# Design review: a nanobody against a SnoaL-like domain-containing protein

The starting design was a nanobody (VHH) that lay against a helix of its target, a SnoaL-like domain-containing protein. All structures and outcomes here were computed from models of the complex, and none was measured.

Target sequence: MVDDQVSRNLKGMDDLDFTGWNRADWDGVFAHHHTDDVLVDWKGQPPTRGVREHIDAMKAYVASVGGTPPQITSHPIAFGSGEWTCVIGEFEGGGRMVTVAKWHDGAIAEEYIWA

Starting design: AVQLQASGGGFVQPGGSLRLSCAASGFDLSEYSAGWFRQAPGKEREFVSYISGADGTLTYEDSVKGRFTISRDNSKNTVYLQMNSLRAEDTATYYCAALKGGRGGFFFKLYWGQGTQVTVSS

Folding the sequences together gives this model.
């Protein structure tokens, strides 16, 4: 049974990825879905602490790929339990990302990314 | 130890020029995309310019295009930002960054340097 908390958090993941990330709305929707002190562990680099630090890392990544975020086109697998969500995102042109997030009061407090 | 060292900041009048340097130690910068970001007091860190490690493509934020030139000297393991026709709004701390694996979306490694201050004032 998916409870209301999980459903709200999964909708938050959709908004984060399809609006915040895809449109590079860093200070708006992207920031909104993270706590101020969020831990982000993007595997393959040192983790960051803080939403500002996370946004800085994402801006650097986007610049390195030509200035436009790789577009996430769907979440074919998305589920959650308690404060946690697990989502697979598919990129335009191929490739997949797994995001495991721990939420606090409707915002991501811990985010683990495999891409 | 891995380190990026940014230098070359300073005080300059509007219309003046500065050249920033970002020297890498502990890794081979030629395998990385590298570039510059800046952060004014009370503002978010913003992209300035980047050079791709894969194919050498240069990218500039619109507001600096035509005034700033990024370059790299692999023999010195260093990336440079030549800043000409400086304006008051270019005042910021400038940070260099190096990123490997920024194509394809699967792996990347990101390093930041400490900032160097650029102040443009009459």
């Amino acid at each position: 049974m998916v409870d209301d908390q999980v459903s709200r958090n999964l909708k938050g993941m959709d908004d984060l990825d399809f609006t915040g990330w895809n449109r590079a709305d860093w200070d708006g929707v992207f920031a909104h879905h993270h706590t101020d002190d969020v831990l982000v562990d993007w595997k393959g680099q040192p983790p960051t602490r803080g939403v500002r630090e996370h946004i800085d890392a994402m801006k650097a990544y986007v610049a390195s790929v030509g200035g436009t975020p790789p577009q996430i086109t769907s979440h074919p697998i998305a589920f959650g339990s308690g404060e946690w969500t697990c989502v697979i995102g598919e990129f335009e042109g191929g490739g997949r990302m797994v995001t495991v997030a721990k939420w606090h009061d409707g915002a991501i407090a811990e985010e683990y990314i495999w891409a | 130890a891995v380190q990026l060292q940014a230098s070359g900041g300073g005080f300059v009048q509007p219309g003046g020029s500065l050249r920033l340097s970002c020297a890498a130690s502990g890794f081979d910068l030629s395998e990385y995309s590298a570039g510059w970001f800046r952060q004014a007091p009370g503002k978010e860190r913003e992209f300035v310019s980047y050079i791709s490690g894969a194919d050498g493509t240069l990218t500039y934020e619109d507001s600096v295009k035509g005034r700033f030139t990024i370059s790299r000297d692999n023999s010195k393991n260093t990336v440079y930002l030549q800043m000409n026709s400086l304006r008051a709004e270019d005042t910021a701390t400038y940070y260099c960054a190096a990123l490997k694996g920024g194509r394809g979306g699967f792996f990347f490694k990101l390093y930041w340097g400490q900032g160097t201050q650029v102040t443009v004032s009459s």

Residues are numbered sequentially along each chain, without an antibody numbering scheme.

The binder's framework residues F37, F47 and W112, with Y50 in CDR2 and L99 and L110 in CDR3, covered the target helix from D56 to S64. Binder E44 and R45 formed salt bridges with target R52 and D56, respectively. From CDR3, F108 sat among target W42, Q45, M58 and Y61, while F106 reached target A115.

Each design was compared with its parent, the highest-ranked design up to that point.

## 1. S52R

Binder S52, in CDR2, had no steady contact with the target. With arginine there, the design ranked worse and was set aside. The complex could not be modelled reliably, which left the cause unclear.

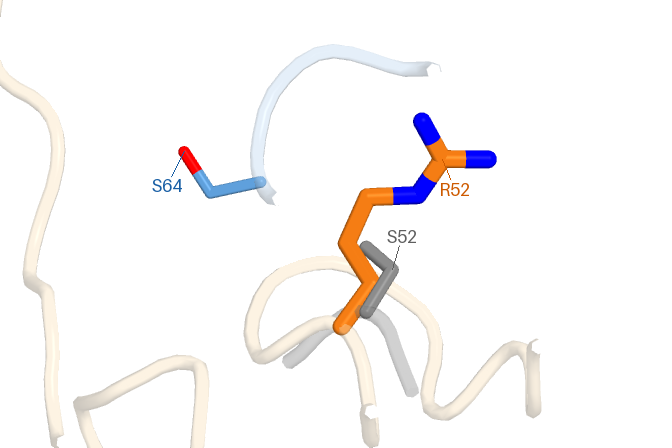
S52R near target S64, with the old side chain gray, the new one orange and target residues blue. Throughout, dashed lines are the polar contacts of just the one model drawn; the discussion ignores those that don't recur across predictions.

## 2. G101L

In CDR3, binder G101 made no consistent target contact. Leucine brought a predicted gain, and this design became the parent. L101 rested against target Y61 and V65, probably covering nonpolar surface that glycine had left open.

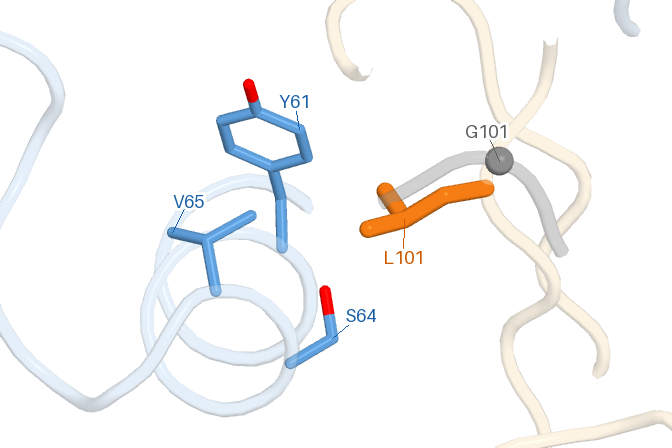
G101L with target Y61, S64 and V65.

## 3. S52R

Binder S52, still without a steady partner, was changed to arginine in the parent carrying L101. The ranking was essentially unchanged, and serine stayed. The arginine only grazed target S64 and G66, apparently adding little.

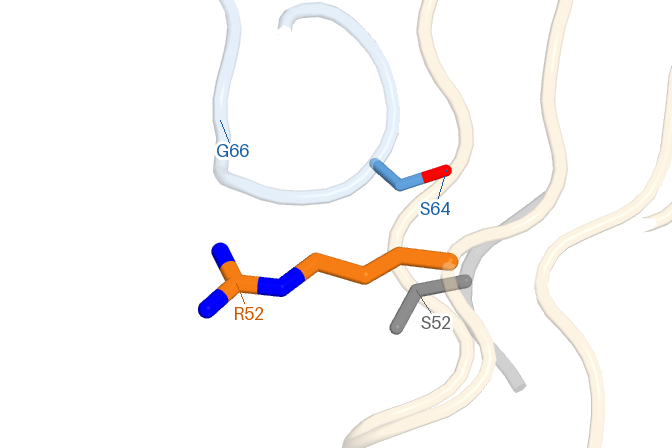
S52R beside target S64 and G66.

## 4. Y50V+F108Q

Binder Y50 had lain against target A63 and S64, and F108 against target W42, Q45, M58 and Y61. Replacing both gave a predicted loss, and neither substitution was kept. No dependable pose emerged. Lost aromatic packing was a plausible cause, but the two effects could not be separated.

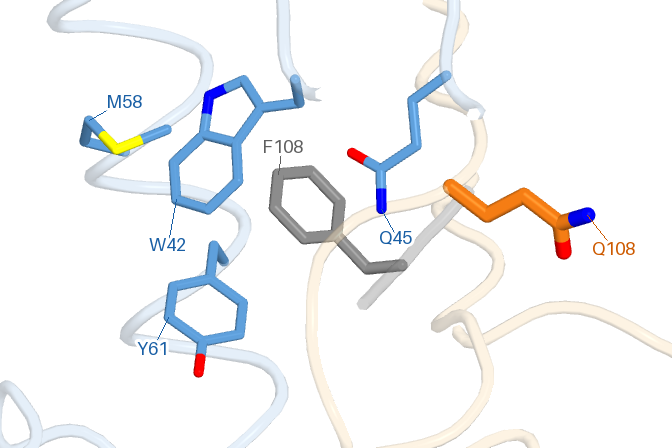
F108Q among target W42, Q45, M58 and Y61.

## 5. L99H

Binder L99, in CDR3, met the target helix at A60, Y61 and S64. Histidine was predicted to destabilize the complex greatly, so leucine remained. The new pose was uncertain, though a polar ring would probably suit this largely nonpolar spot poorly.

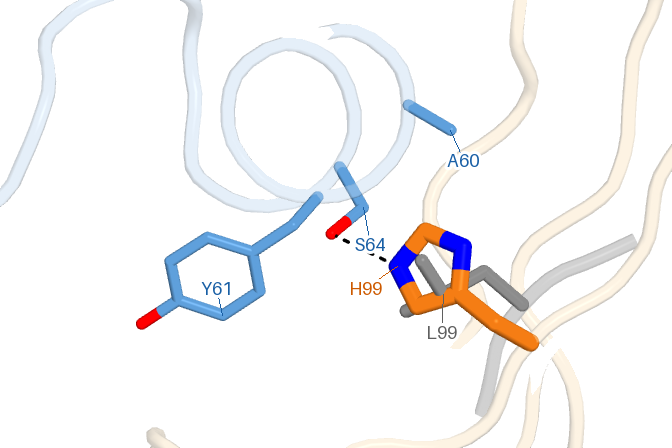
L99H facing target A60, Y61 and S64.

## 6. L99F

Phenylalanine replaced the same binder leucine over target A60, Y61 and S64. This design ranked far worse and was dropped, again without a trustworthy pose. Because a nonpolar ring also fared badly, the site seemed to depend on leucine's size and shape as well as its hydrophobicity.

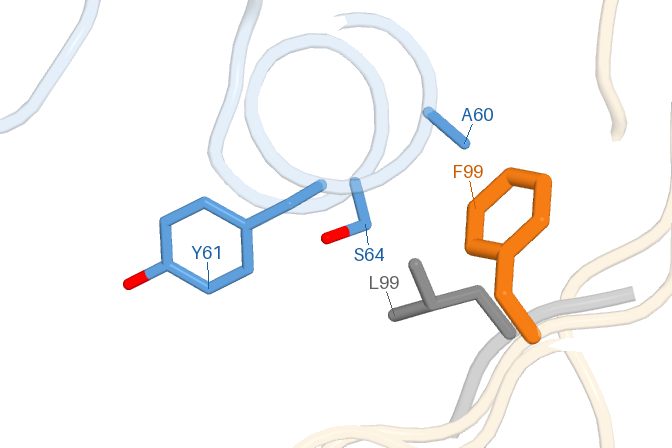
L99F facing target A60, Y61 and S64.

## 7. F106W

In the parent, CDR3 residue F106 touched target F91 and A115. The predicted effect of tryptophan was neutral, and the parent stood. W106 kept both contacts and also reached target Y61 and P70, so touching more of the target did not by itself improve the ranking.

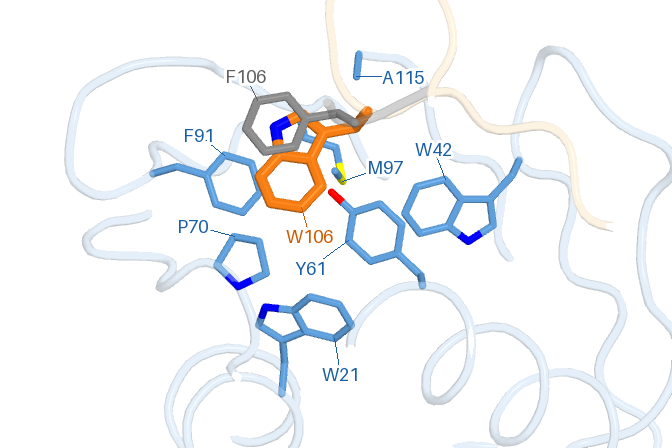
F106W with surrounding target residues, including Y61, P70, F91 and A115.

## 8. S33W

Binder S33, in CDR1, only brushed target S64. Tryptophan was expected to hurt and was not retained. W33 pressed against S64, but binder Y50 lost its own contact with that residue, suggesting that the bulky ring competed with a neighbor for space.

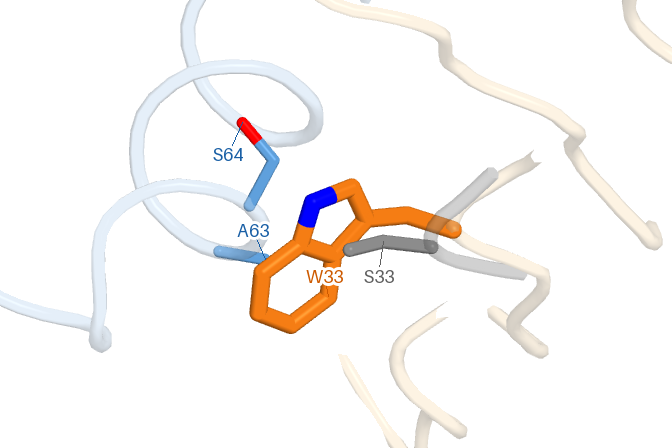
S33W next to target A63 and S64.

## 9. Y50T

This substitution shortened binder Y50, whose ring covered target A63 and S64. The predicted effect was negative, so tyrosine stayed. T50 made only glancing contact with A63 and was probably too short to span the gap to the helix.

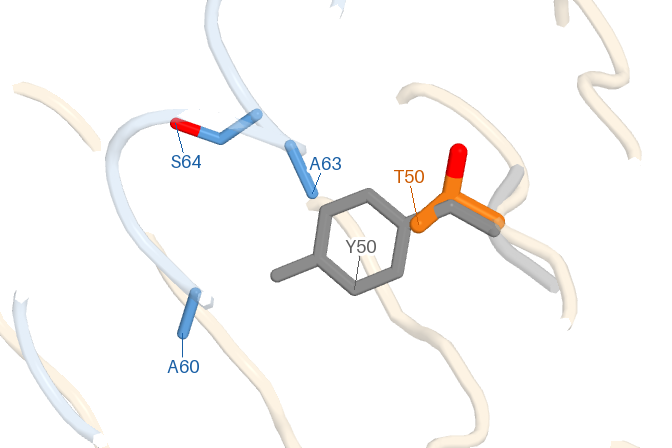
Y50T opposite target A60, A63 and S64.

## 10. F106Y+F108N

Both substitutions fell in CDR3, where F106 contacted target F91 and A115, and F108 contacted target W42, Q45, M58 and Y61. The pair produced a large predicted loss and was discarded. The binder could not be placed with confidence. Added polarity at two hydrophobic contacts may have been responsible, with each one's share unknown.

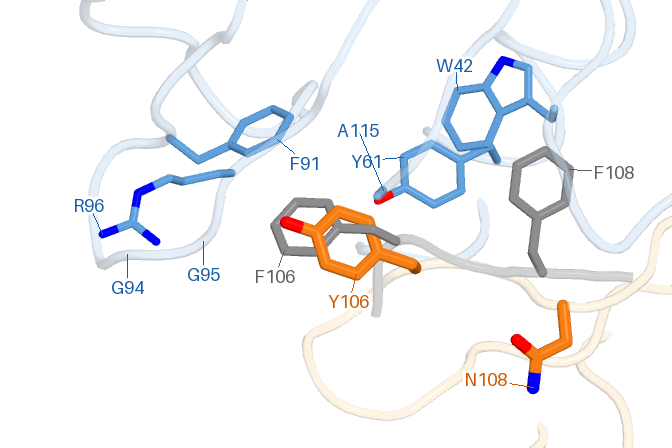
F106Y+F108N laid onto the parent's pose, near target W42, Y61, F91 and A115.

## 11. G105P+F106L

In CDR3, G105 made a backbone hydrogen bond to target Y61, while F106 leaned on target F91 and A115. The design ranked far better and became the parent, carrying both substitutions alongside L101.

P105 lay against target P70, F91 and G95. L106 settled among target W21, W42, Y61, F91 and M97, with backbone hydrogen bonds to W42 and Y61, while binder F107 left target K43 and G44. The loop appeared to have rearranged, seating leucine in a hydrophobic pocket. Proline may have supported that shape, but neither substitution could be credited alone.

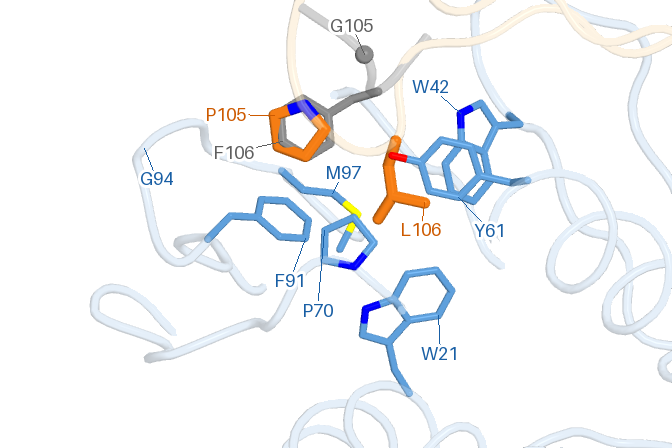
G105P+F106L amid target W21, W42, Y61, P70, F91 and M97.

## 12. L101Y

Binder L101 bridged target Y61 and V65. Tyrosine had a strongly negative predicted effect, and leucine was kept. Y101 held V65 but lost Y61, and binder P105 came away from target G95. The long, rigid ring probably fitted poorly and shifted the nearby loop.

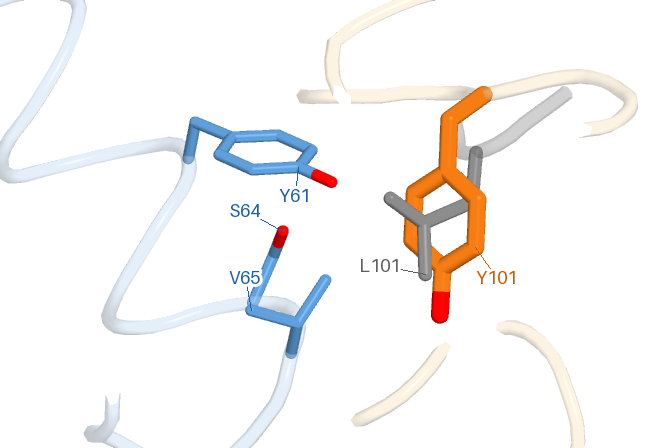
L101Y with target Y61, S64 and V65.

## 13. S30R+L106F

Binder S30, in CDR1, had no regular target partner, whereas L106 occupied the hydrophobic pocket. Together the substitutions were predicted to destabilize the complex, so the parent was unchanged. R30 found no steady contact either. F106 gained target M58 but lost W42 and F91, including the backbone hydrogen bond to W42. That made position 106 the likelier cause, though it was not isolated.

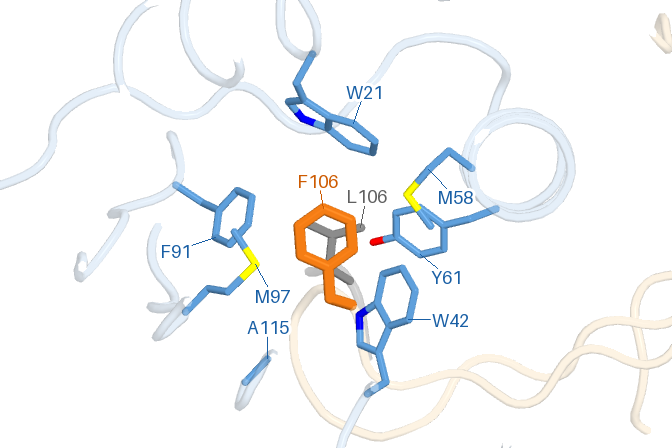
L106F with target residues including W21, W42, M58, Y61, F91 and M97.

## 14. G53N+L106F

The same pocket leucine was replaced together with binder G53, a CDR2 residue lacking steady target contact. The design ranked worse and was not taken forward. N53 stayed unengaged. F106 retained target F91 this time but again lost W42, and binder P105 lost target G95. Two losses sharing L106F suggested that this loop accommodated leucine better than phenylalanine.

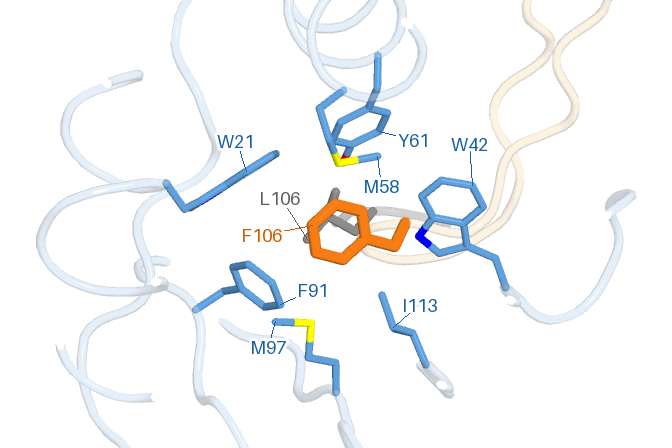
L106F surrounded by target W21, W42, M58, Y61, F91, M97 and I113.

## 15. P105I

Binder P105 sat against target P70, F91 and G95. Isoleucine ranked about level with it, and proline stayed. I105 touched the same residues, implying that another nonpolar side chain could serve without proline's backbone constraint.

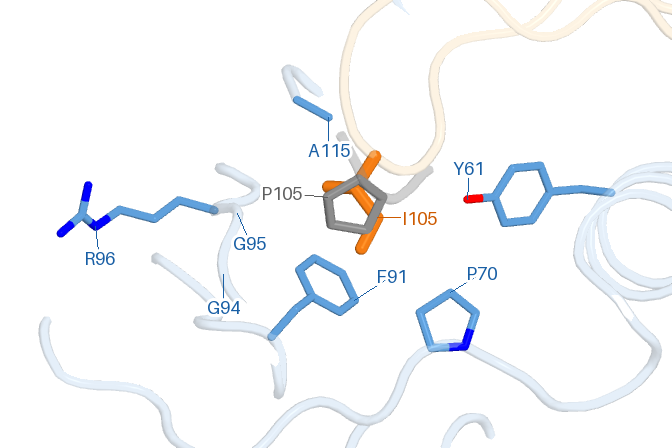
P105I near target residues including P70, F91 and G95.

## 16. F108M

In this parent, binder F108 nestled against target W42, M58 and Y61. Methionine gave a predicted loss and was not adopted. M108 touched target A57 and Y61 and made a backbone hydrogen bond to Q45, but lost W42 and M58. Binder F107 picked up target W42, I113 and W114, which apparently did not make up for the missing ring.

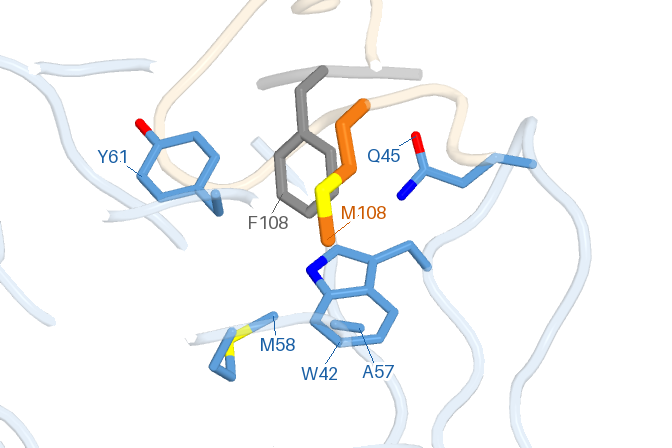
F108M among target W42, Q45, A57, M58 and Y61.

## 17. F108H

Histidine replaced binder F108 at the same patch of target W42, M58 and Y61. It was expected to hurt severely, so phenylalanine remained. The pose was too uncertain to interpret, but a smaller, polar ring was probably a poor match for these hydrophobic neighbors.

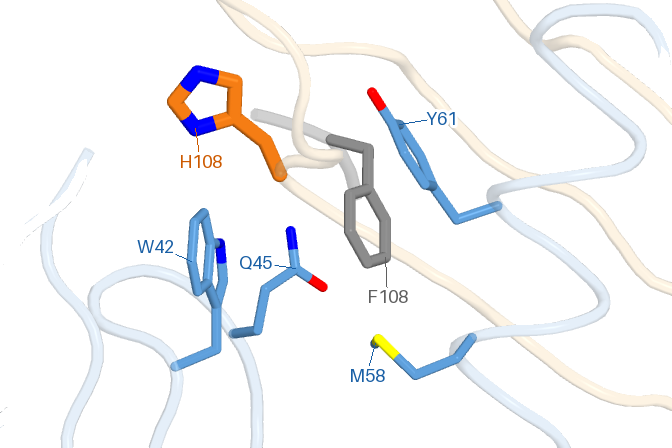
F108H among target W42, Q45, M58 and Y61.

## 18. Y50F

This substitution removed the hydroxyl from binder Y50, which contacted target A63 and S64. It was predicted to stabilize the complex, and the design became the parent.

F50 covered target A60 and A63, while binder S33 now touched and hydrogen-bonded to target S64. In the framework, F37 moved from target K59 to D56, R45 lost its packing against D56, and E44 was no longer near the like-charged target D27. Removing the hydroxyl may have let the ring settle on the alanines and the binder adjust along the helix.

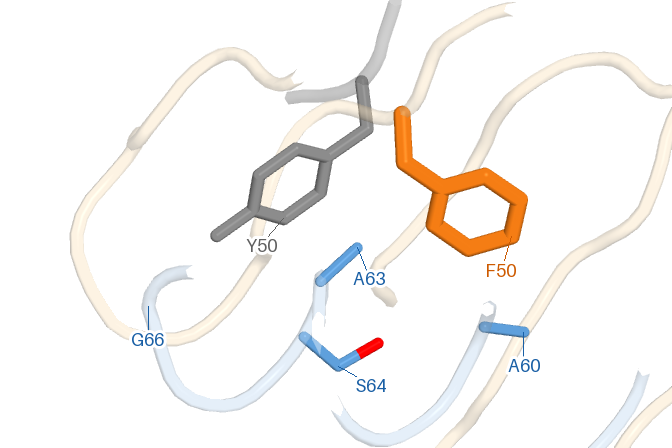
Y50F opposite target A60, A63, S64 and G66.

## 19. F50R

Arginine replaced binder F50 over target A60 and A63. The predicted loss was large, and phenylalanine was retained. R50 merely skimmed target A63 and S64, binder S33 lost its hydrogen bond to S64, and binder E44 returned to the vicinity of target D27. A flexible, charged side chain seemed ill suited to the alanine patch.

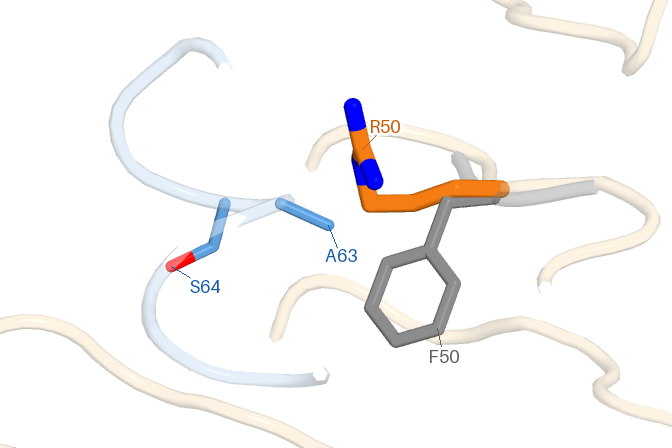
F50R near target A63 and S64, with the parent binder laid onto the new pose.

## The final design and what the target favors

The best design overall was design 18, which carried Y50F+G101L+G105P+F106L. It ranked far better than the start, and its interface was predicted with confidence.

Final design: AVQLQASGGGFVQPGGSLRLSCAASGFDLSEYSAGWFRQAPGKEREFVSFISGADGTLTYEDSVKGRFTISRDNSKNTVYLQMNSLRAEDTATYYCAALKLGRGPLFFKLYWGQGTQVTVSS

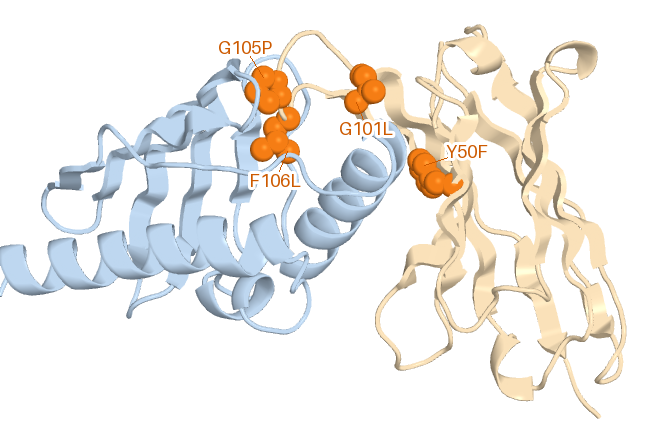
The whole final complex, with the target pale blue, the binder pale orange and side chains that differ from the start as orange spheres.

Along the target helix from A60 to V65, the predictions favor closely fitting nonpolar side chains: phenylalanine at binder position 50 and leucines at 99 and 101. They also favor serine over tryptophan at binder position 33, where it can hydrogen-bond to target S64.

Further along CDR3, they favor proline or isoleucine at 105, paired with leucine at 106 in the pocket lined by target W21, Y61, F91 and M97. Binder position 108 does best with phenylalanine against target W42, M58 and Y61. The salt bridges from binder E44 and R45 to target R52 and D56 persisted in the final model, although no substitution tested them.

The predictions argue against short or charged side chains at binder position 50, rings at 99 and 101, and polar residues at 108. At this largely hydrophobic site, they reward matching shape more than added bulk.